# Replacing residues in a minibinder for a RelE/ParE family toxin

The target is a bacterial toxin of the RelE/ParE family, from a type II toxin-antitoxin system.

Target sequence: MQIQFITPASQEFLAAIDFYEAQAPGLGEEFIFDVEGSLKLLADFPNLGSRGPAGTRRIHLHRFPYSLVYRFETDLLWIIAVEHQRRRPGFWMDRV

Starting binder: MSIEEAIEEAVKELEENIGDGGGRRRRYKILFLKAFFRAFLRAKEEGNLNASVLIFFPVDDGLRVYIFSVSMSLEEIIEKIKELLR

Predicted structure:
Amino acid sequence: MQIQFITPASQEFLAAIDFYEAQAPGLGEEFIFDVEGSLKLLADFPNLGSRGPAGTRRIHLHRFPYSLVYRFETDLLWIIAVEHQRRRPGFWMDRV
Amino acid sequence: MSIEEAIEEAVKELEENIGDGGGRRRRYKILFLKAFFRAFLRAKEEGNLNASVLIFFPVDDGLRVYIFSVSMSLEEIIEKIKELLR
């Protein structure tokens, strides 16, 4: 299983880490662990996420108000967006 | 040795491989390495040897993710990370 973030999704991930670390020391690391837990779950169960447009799926993080938007093909898990719940739905559509 | 001390030693052993790419990218690499070693060493201490831990590497065109087994030795992990950082 290969897991990759496209550039805009990696930027969203890093920005979220910075945001939470600024709120409290160590909170950025906890965000990383929440994302890691979801990625490990998707590696075992790639169809777990809710279906969306353009062959994408979405899974909510356990602790933080974010979702991972992804596509799974063969042995590759592409992370398309690290989506905050308050963002406009489908803001990432031009990435697919 | 405490988990915090072991994390710092592992990161220190990798410092030359982290490289000099802008301060922000270096900072994220260090953060991801610390998060990885904390998860790995905690799982090892708990005896959870069937577990896996992920490491995140910022690269020019995004973020790469690698999966490591907790059953691997710390030495094996560090050598593999050195290869990935090349």
């Amino acid at each position: 299983m290969q897991i990759q973030f496209i550039t805009p999704a990696s930027q969203e991930f890093l920005a979220a880490i910075d945001f939470y670390e600024a709120q409290a020391p160590g909170l950025g690391e906890e965000f990383i662990f929440d994302v890691e837990g979801s990625l490990k779950l998707l590696a075992d169960f790639p169809n777990l996420g809710s279906r969306g447009p353009a062959g994408t799926r979405r899974i909510h993080l356990h602790r933080f108000p974010y979702s991972l938007v992804y596509r799974f093909e063969t042995d590759l898990l592409w992370i398309i967006a690290v989506e905050h719940q308050r963002r406009r739905p489908g803001f990432w559509m031009d990435r697919v | 040795m405490s988990i915090e001390e072991a994390i710092e030693e592992a990161v220190k052993e990798l410092e030359e491989n982290i490289g000099d790419g802008g301060g922000r990218r270096r900072r994220y690499k260090i953060l991801f390495l610390k998060a990885f070693f904390r998860a790995f060493l905690r799982a090892k201490e708990e005896g959870n040897l069937n577990a896996s831990v992920l490491i995140f590497f910022p690269v020019d065109d995004g973020l790469r993710v690698y999966i490591f087994s907790v059953s691997m030795s710390l030495e094996e992990i560090i050598e593999k990370i050195k290869e990935l950082l090349r």

All structures and outcomes here are computed rather than measured, so real binding may differ.

## The second helix and the two strands

Does A35E+F56M give the target a stronger partner than the starting design? The binder's helical Ala35 rests against target Glu29, Ile32 and Phe33, while Phe56, on its first strand, contacts Phe5, Phe13, Ile32, Glu36 and Leu39.

Prediction: no, a weaker one. Met56 keeps only target Phe13, and Glu35 puts a negative charge near target Glu36. Lost packing and repulsion may both contribute.

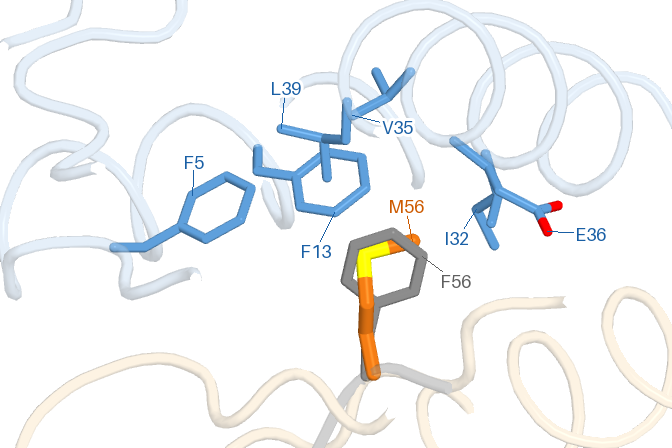
F56M beside target Phe5, Phe13 and Leu39, with the old side chain gray, the new one orange and target residues blue. Only one of the repeated predictions is pictured each time, with dashes for its possible hydrogen bonds; the text goes by what most predictions agree on, which may be fewer bonds.

What happens to affinity with S52G+L54F? On the first strand, Ser52 makes a backbone hydrogen bond to target Lys40, and Leu54 lies against Glu36, Leu39 and Lys40.

Prediction: affinity holds steady. Backbone bonds to target Lys40 and Glu36 disappear, but Phe54 reaches target Ile3, perhaps compensating.

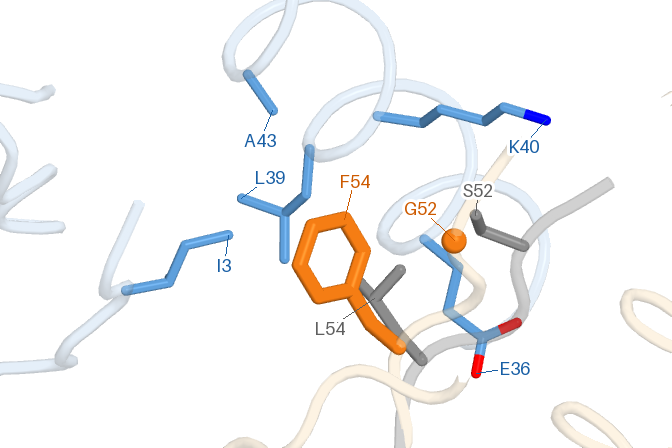
L54F and S52G near target Ile3, Leu39 and Lys40.

If Y28L+L63F were made, would binding suffer? Helical Tyr28 touches target Leu14 and hydrogen-bonds to Asp18. Leu63, on the second strand, contacts target Phe5 and Phe13 and pairs its backbone with Phe5.

Prediction: yes, badly. Phe63 touches more residues, yet the backbone pairing goes, as does the bond from position 28. Extra contact evidently does not guarantee a better fit.

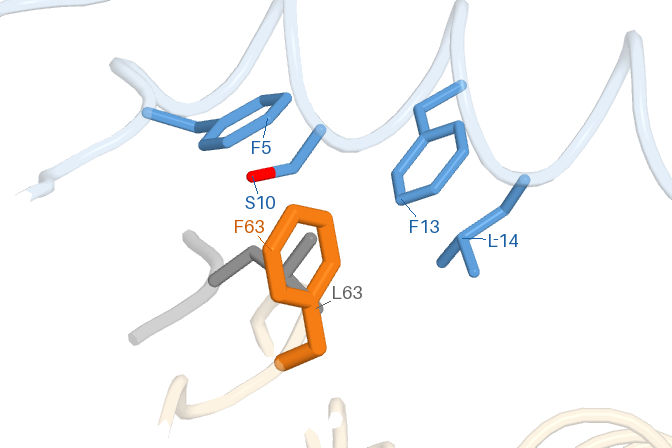
L63F among target Phe5, Ser10, Phe13 and Leu14.

Is it correct that V53R+V65M outperforms the current lead, still the starting design? Val53 grazes target Glu36, and Val65 lies against target Ile3 and Phe5, pairing backbones with Ile3.

Prediction: incorrect; performance is on par. Arg53 forms a salt bridge with target Glu36 but approaches the positive Lys40, while Met65 keeps the packing without the pairing. These effects may cancel.

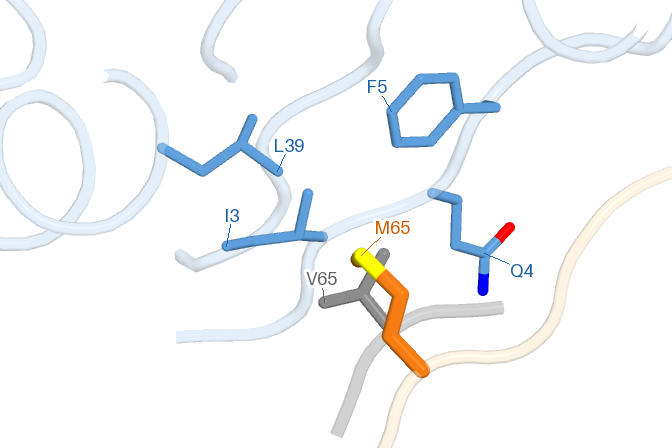
V65M beside target Ile3 and Phe5.

Does A35S+V53A+L54F+L63A weaken or strengthen the grip? Ala35, Leu54 and Leu63 cover hydrophobic target residues, including Ile32, Leu39 and Phe13 respectively; Val53 contributes little contact.

Prediction: it weakens the grip greatly. Ala63 gives up the packing on target Phe5 and Phe13 and the backbone pairing, and Ser35 loses Phe33. Since L54F was tolerated earlier, shrinking position 63 is a plausible cause, though not isolated.

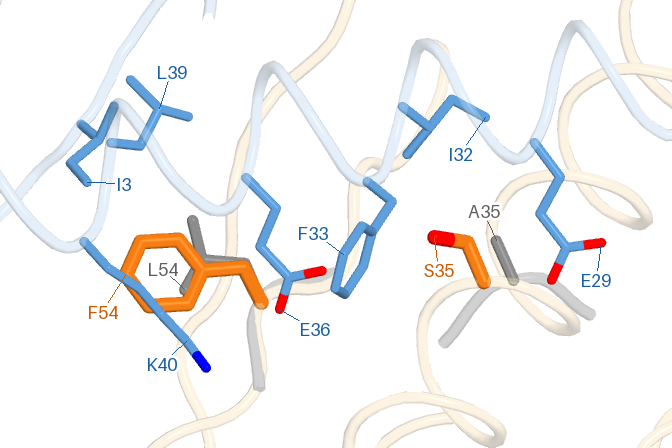
L54F and A35S with target Ile32, Phe33, Glu36 and Leu39.

Suppose F32D+I67V were present. Would the binder be poorer? Helical Phe32 nestles among target Phe13, Leu14, Ile17 and Ile32, while Ile67 has no lasting target contact.

Prediction: yes, far poorer. No reliable bound arrangement emerges. Putting a charge into that oily patch is the likely problem, since it would shed water without gaining a partner.

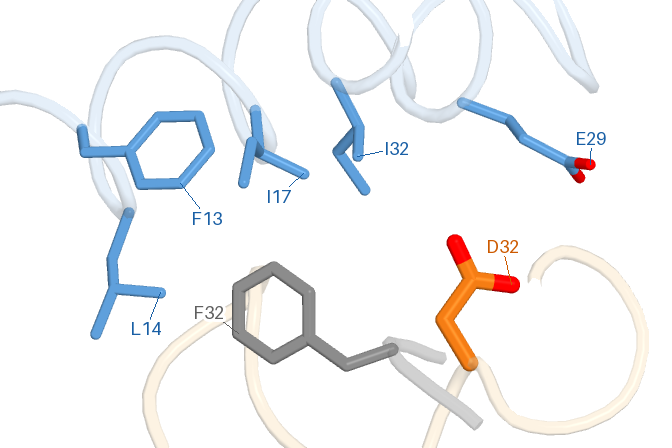
F32D, overlaid on the earlier pose, near target Phe13, Leu14, Ile17 and Ile32.

Does I3L+L63I give the target a stronger partner? The binder's Ile3 is on its first helix, off the interface, and Leu63 covers target Phe5 and Phe13.

Prediction: yes, a stronger one, and this becomes the current lead. Ile63 adds target Ser10 and Leu14, with a backbone hydrogen bond to Ser10 replacing the Phe5 pairing in this model. Isoleucine's branched shape suits strands and may fit this patch well, although Leu3 could help indirectly.

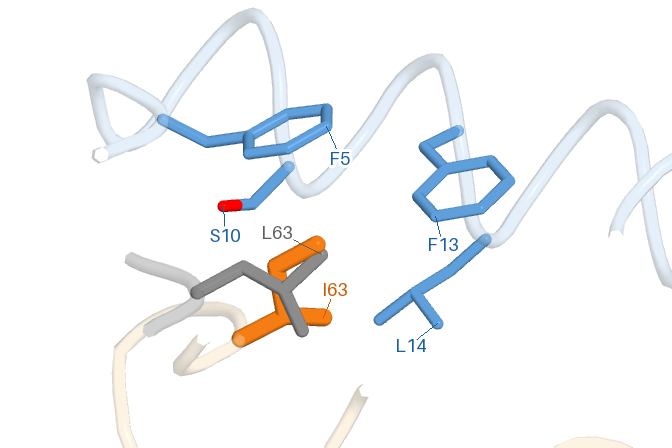
L63I against target Phe5, Ser10, Phe13 and Leu14.

## Around the second helix

What happens to affinity when G22P+R42Q enters the new lead? Gly22 sits in a loop without steady target contact, and Arg42 only brushes target Phe33.

Prediction: affinity stays about level. Neither replacement gains a contact, consistent with both positions being peripheral.

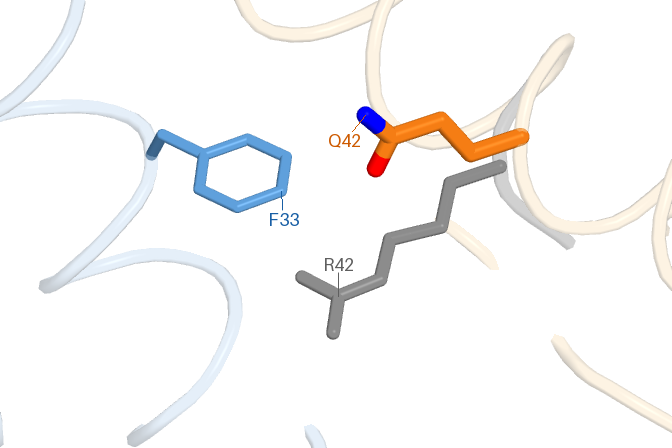
R42Q near target Phe33.

Would binding suffer with R24K+R38H+A39I+V53N? Arg24 forms a salt bridge with target Asp18. Arg38 now bridges to target Glu30, close to target Arg63, and joins Ala39 against Phe33. Val53 skims target Glu36 and Lys40.

Prediction: yes, severely. Lys24 keeps its bridge and the Phe33 contacts persist, but His38, usually uncharged, loses target Glu30. That may matter, though the contacts hardly explain so large a drop.

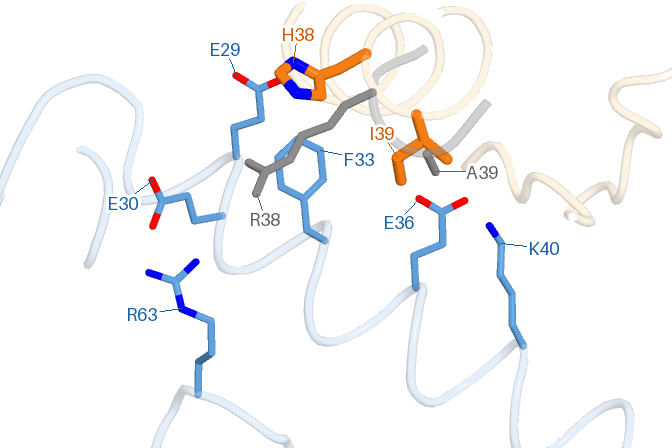
R38H and A39I near target Glu30 and Phe33.

Does Y28V+F32E outperform the current lead? Tyr28 and Phe32 both cover target Leu14 and Ile17; Tyr28 also bonds to Asp18, and Phe32 reaches Phe13 and Ile32.

Prediction: no, it underperforms. Glu32 retains only target Ile32, and Val28 loses Leu14 and the hydrogen bond. Again, an acid seems a poor substitute for the ring at 32.

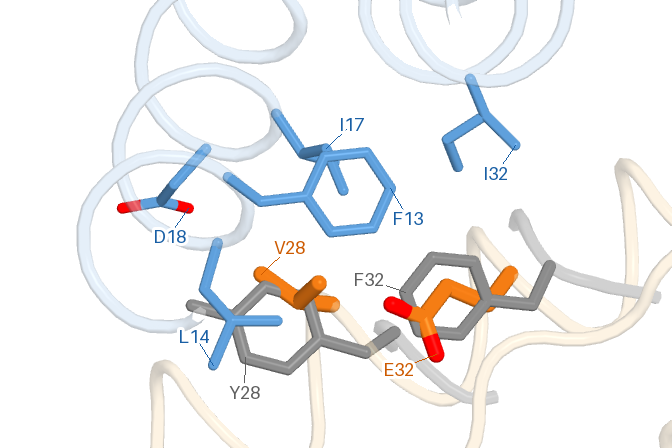
F32E and Y28V facing target Phe13, Leu14, Ile17, Asp18 and Ile32.

Does Y28L+A35R loosen or tighten the grip? Tyr28 spans target Leu14, Ile17 and Asp18, while Ala35 touches target Ile32.

Prediction: neither, the grip is essentially unchanged. Leu28 keeps only target Leu14, and binder Phe32 loses some packing, but Arg35 bridges to target Glu29 and Glu36, possibly offsetting this. Tolerance of Y28L here points toward L63F as the main trouble in their earlier combination.

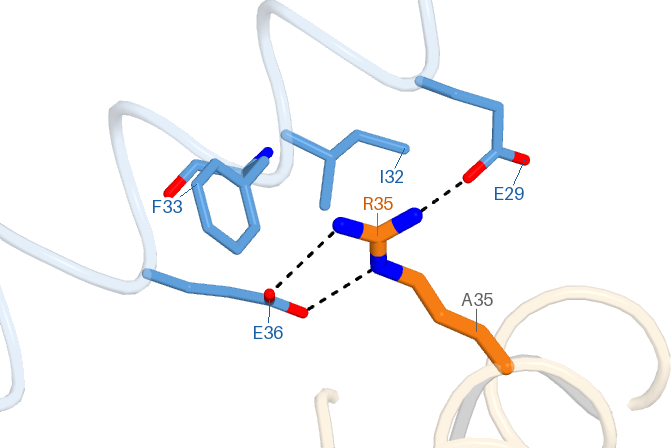
A35R near target Glu29, Ile32 and Glu36, with the old binder overlaid on the new pose.

## The hydrophobic center and its charged rim

With F32W+R38Y+L54E+F56Y, would the binder be poorer? Phe32, Leu54 and Phe56 cover the target's hydrophobic surface, including Phe13, Ile32 and Leu39, and Arg38 pairs with target Glu30.

Prediction: yes, much poorer. The model cannot place the binder with confidence. Larger rings may crowd the center, and Glu54 would sit near target Glu36, but no single cause can be separated.

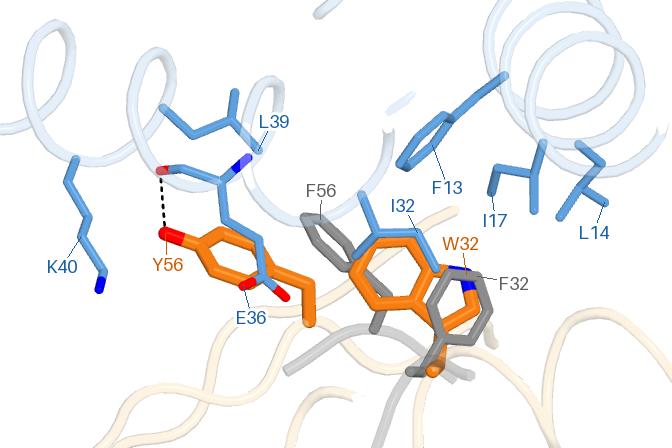
F56Y and F32W with target Phe13, Ile17, Ile32 and Leu39.

Does F32V+R38Y+I63Y+I67E make a stronger partner? Phe32 and Ile63 share target Phe13 and Leu14, Arg38 bridges to target Glu30, and Ile67 grazes target Met1.

Prediction: no, a far weaker one. The bound position is again uncertain. Valine may underfill position 32 while tyrosine overfills 63, and the other replacements could add to the damage.

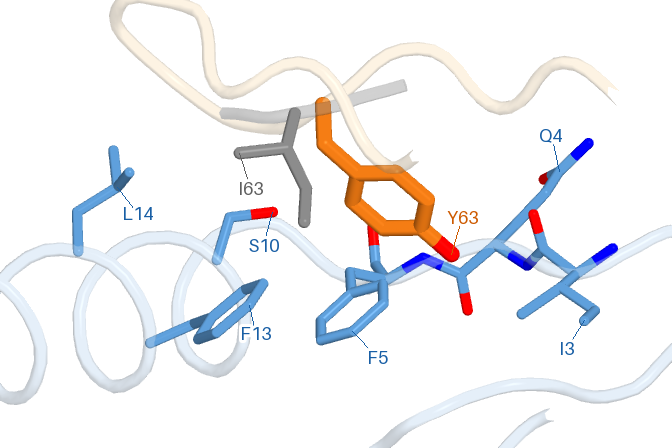
I63Y, overlaid on the earlier pose, near target Phe5, Ser10, Phe13 and Leu14.

How does affinity respond to R38K+A39K+A51E+V53L? Arg38 pairs with target Glu30 and, like Ala39, touches Phe33. Ala51 lies in a loop without steady contact, and Val53 skims target Glu36 and Lys40.

Prediction: affinity rises, and all four replacements join the current lead. Lys38 bridges to target Glu29, with the nearby positive charge of target Arg63 no longer an issue, and Glu51 gains a bridge to target Lys40. Lys39 keeps target Phe33, and Leu53 stays marginal. Better charge matching around the rim probably explains the gain.

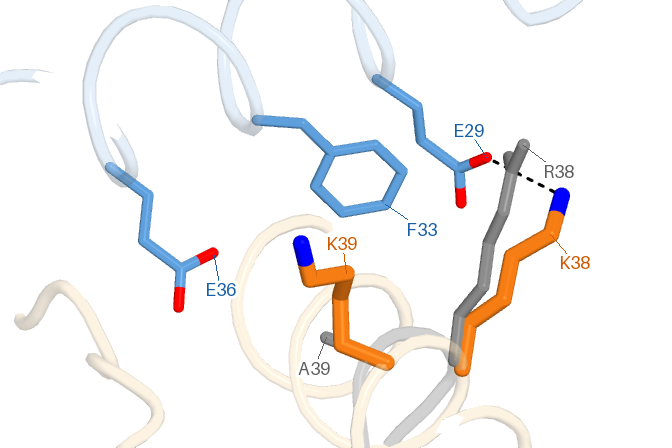
R38K and A39K near target Glu29, Phe33 and Glu36, with the old binder overlaid on the new pose.

## The strands and outlying positions

Would A35K+L54A+I63L+R64K hurt binding? Ala35 touches target Ile32 and Phe33, and Leu54 covers Glu36, Leu39 and Lys40. Ile63, now paired with target Phe5's backbone, also reaches Ser10, Phe13 and Leu14, while Arg64 brushes Ile3 and Gln4.

Prediction: yes, binding suffers. Ala54 loses target Leu39 and Lys40, Leu63 loses Ser10 and Leu14, and binder Glu51's bridge breaks. These losses apparently outweigh Lys35's new bridge to target Glu36 and Lys64's contact with Gln4.

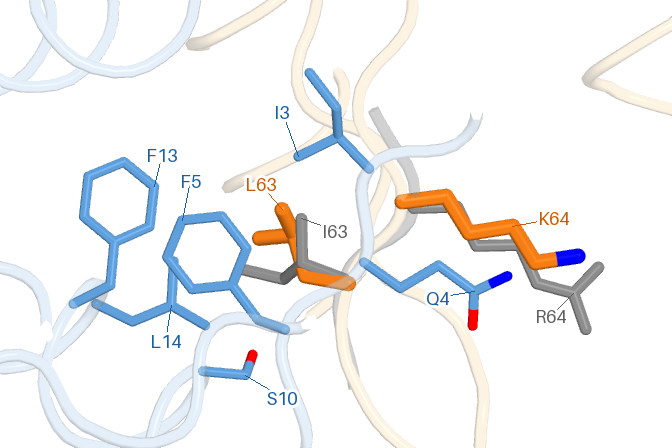
I63L and R64K beside target Gln4, Phe5, Ser10, Phe13 and Leu14.

Is E51D+L53F+F56M+I67S better than the current lead? Glu51 pairs with target Lys40, and Phe56 fills the center around target Phe5, Phe13 and Ile32. Leu53 and Ile67 just graze target Glu36 and Met1.

Prediction: no, it falls far short. Asp51, perhaps too short, makes no bridge, and Met56 loses target Ile32. Backbone bonds from binder Ser52 and Ile63 to target Lys40 and Phe5 also vanish. Both variants containing F56M are predicted to bind less well, suggesting the ring matters.

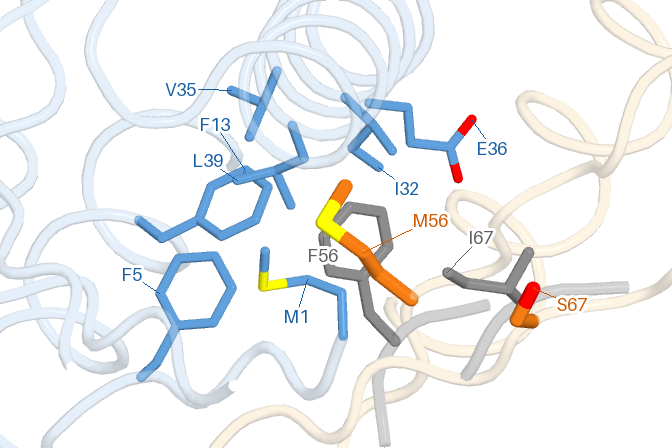
F56M and I67S with target Met1, Phe5, Phe13 and Ile32.

Does A6R+L53V weaken or strengthen the grip? Ala6 is on the first helix, off the interface, and Leu53 only skims target Glu36.

Prediction: neither. Arg6 finds no target partner, and Val53 remains marginal. Restoring valine at no apparent cost suggests that V53L contributed little to the earlier gain.

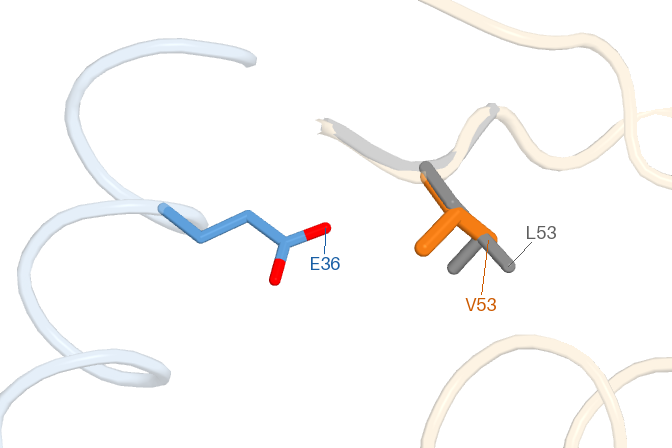
L53V near target Glu36.

Would R27K+V70A leave a poorer binder? Helical Arg27 brushes target Asp18, and Val70, in a loop, has no steady target contact.

Prediction: no, about as good as before. Lys27 gains a salt bridge to target Asp18, but binder Arg24 and Tyr28 already engage that residue in the lead, so another partner may add little.

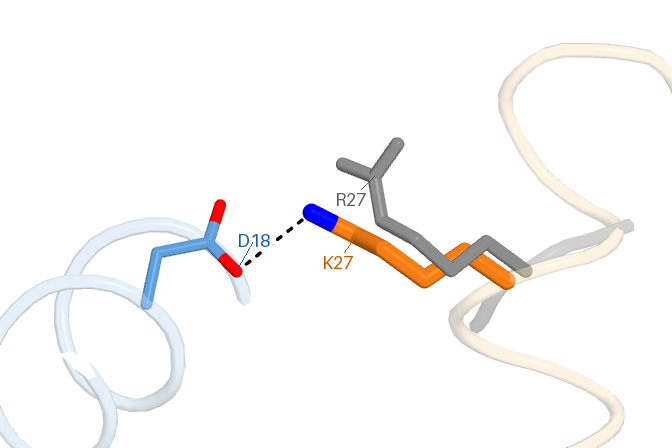
R27K beside target Asp18.

## What this target wants

The best design carries I3L+R38K+A39K+A51E+V53L+L63I and is predicted to bind far better than the start.

Final binder: MSLEEAIEEAVKELEENIGDGGGRRRRYKILFLKAFFKKFLRAKEEGNLNESLLIFFPVDDGIRVYIFSVSMSLEEIIEKIKELLR

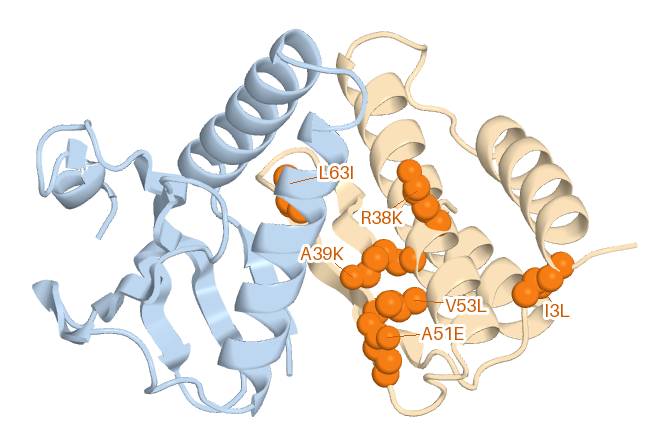
The final complex, with the target pale blue, the binder pale orange and side chains changed from the start as orange spheres.

The predictions favor a close-fitting hydrophobic center: binder Phe32 and Phe56 over the target patch around Phe13 and Ile32, Leu54 against target Leu39, and Ile63 spanning target Phe5 to Leu14. Binder Ile63 and Val65 also pair backbones with target Phe5 and Ile3.

Around that center, they favor complementary polar groups: binder Arg24 and Tyr28 at target Asp18, Lys38 at target Glu29, and Glu51 at target Lys40. Position 53 appears more forgiving.

They disfavor acids at binder positions 32, 35 and 54, methionine at 56, and either an aromatic ring or alanine at 63. Because every step combines replacements, these preferences remain inferences.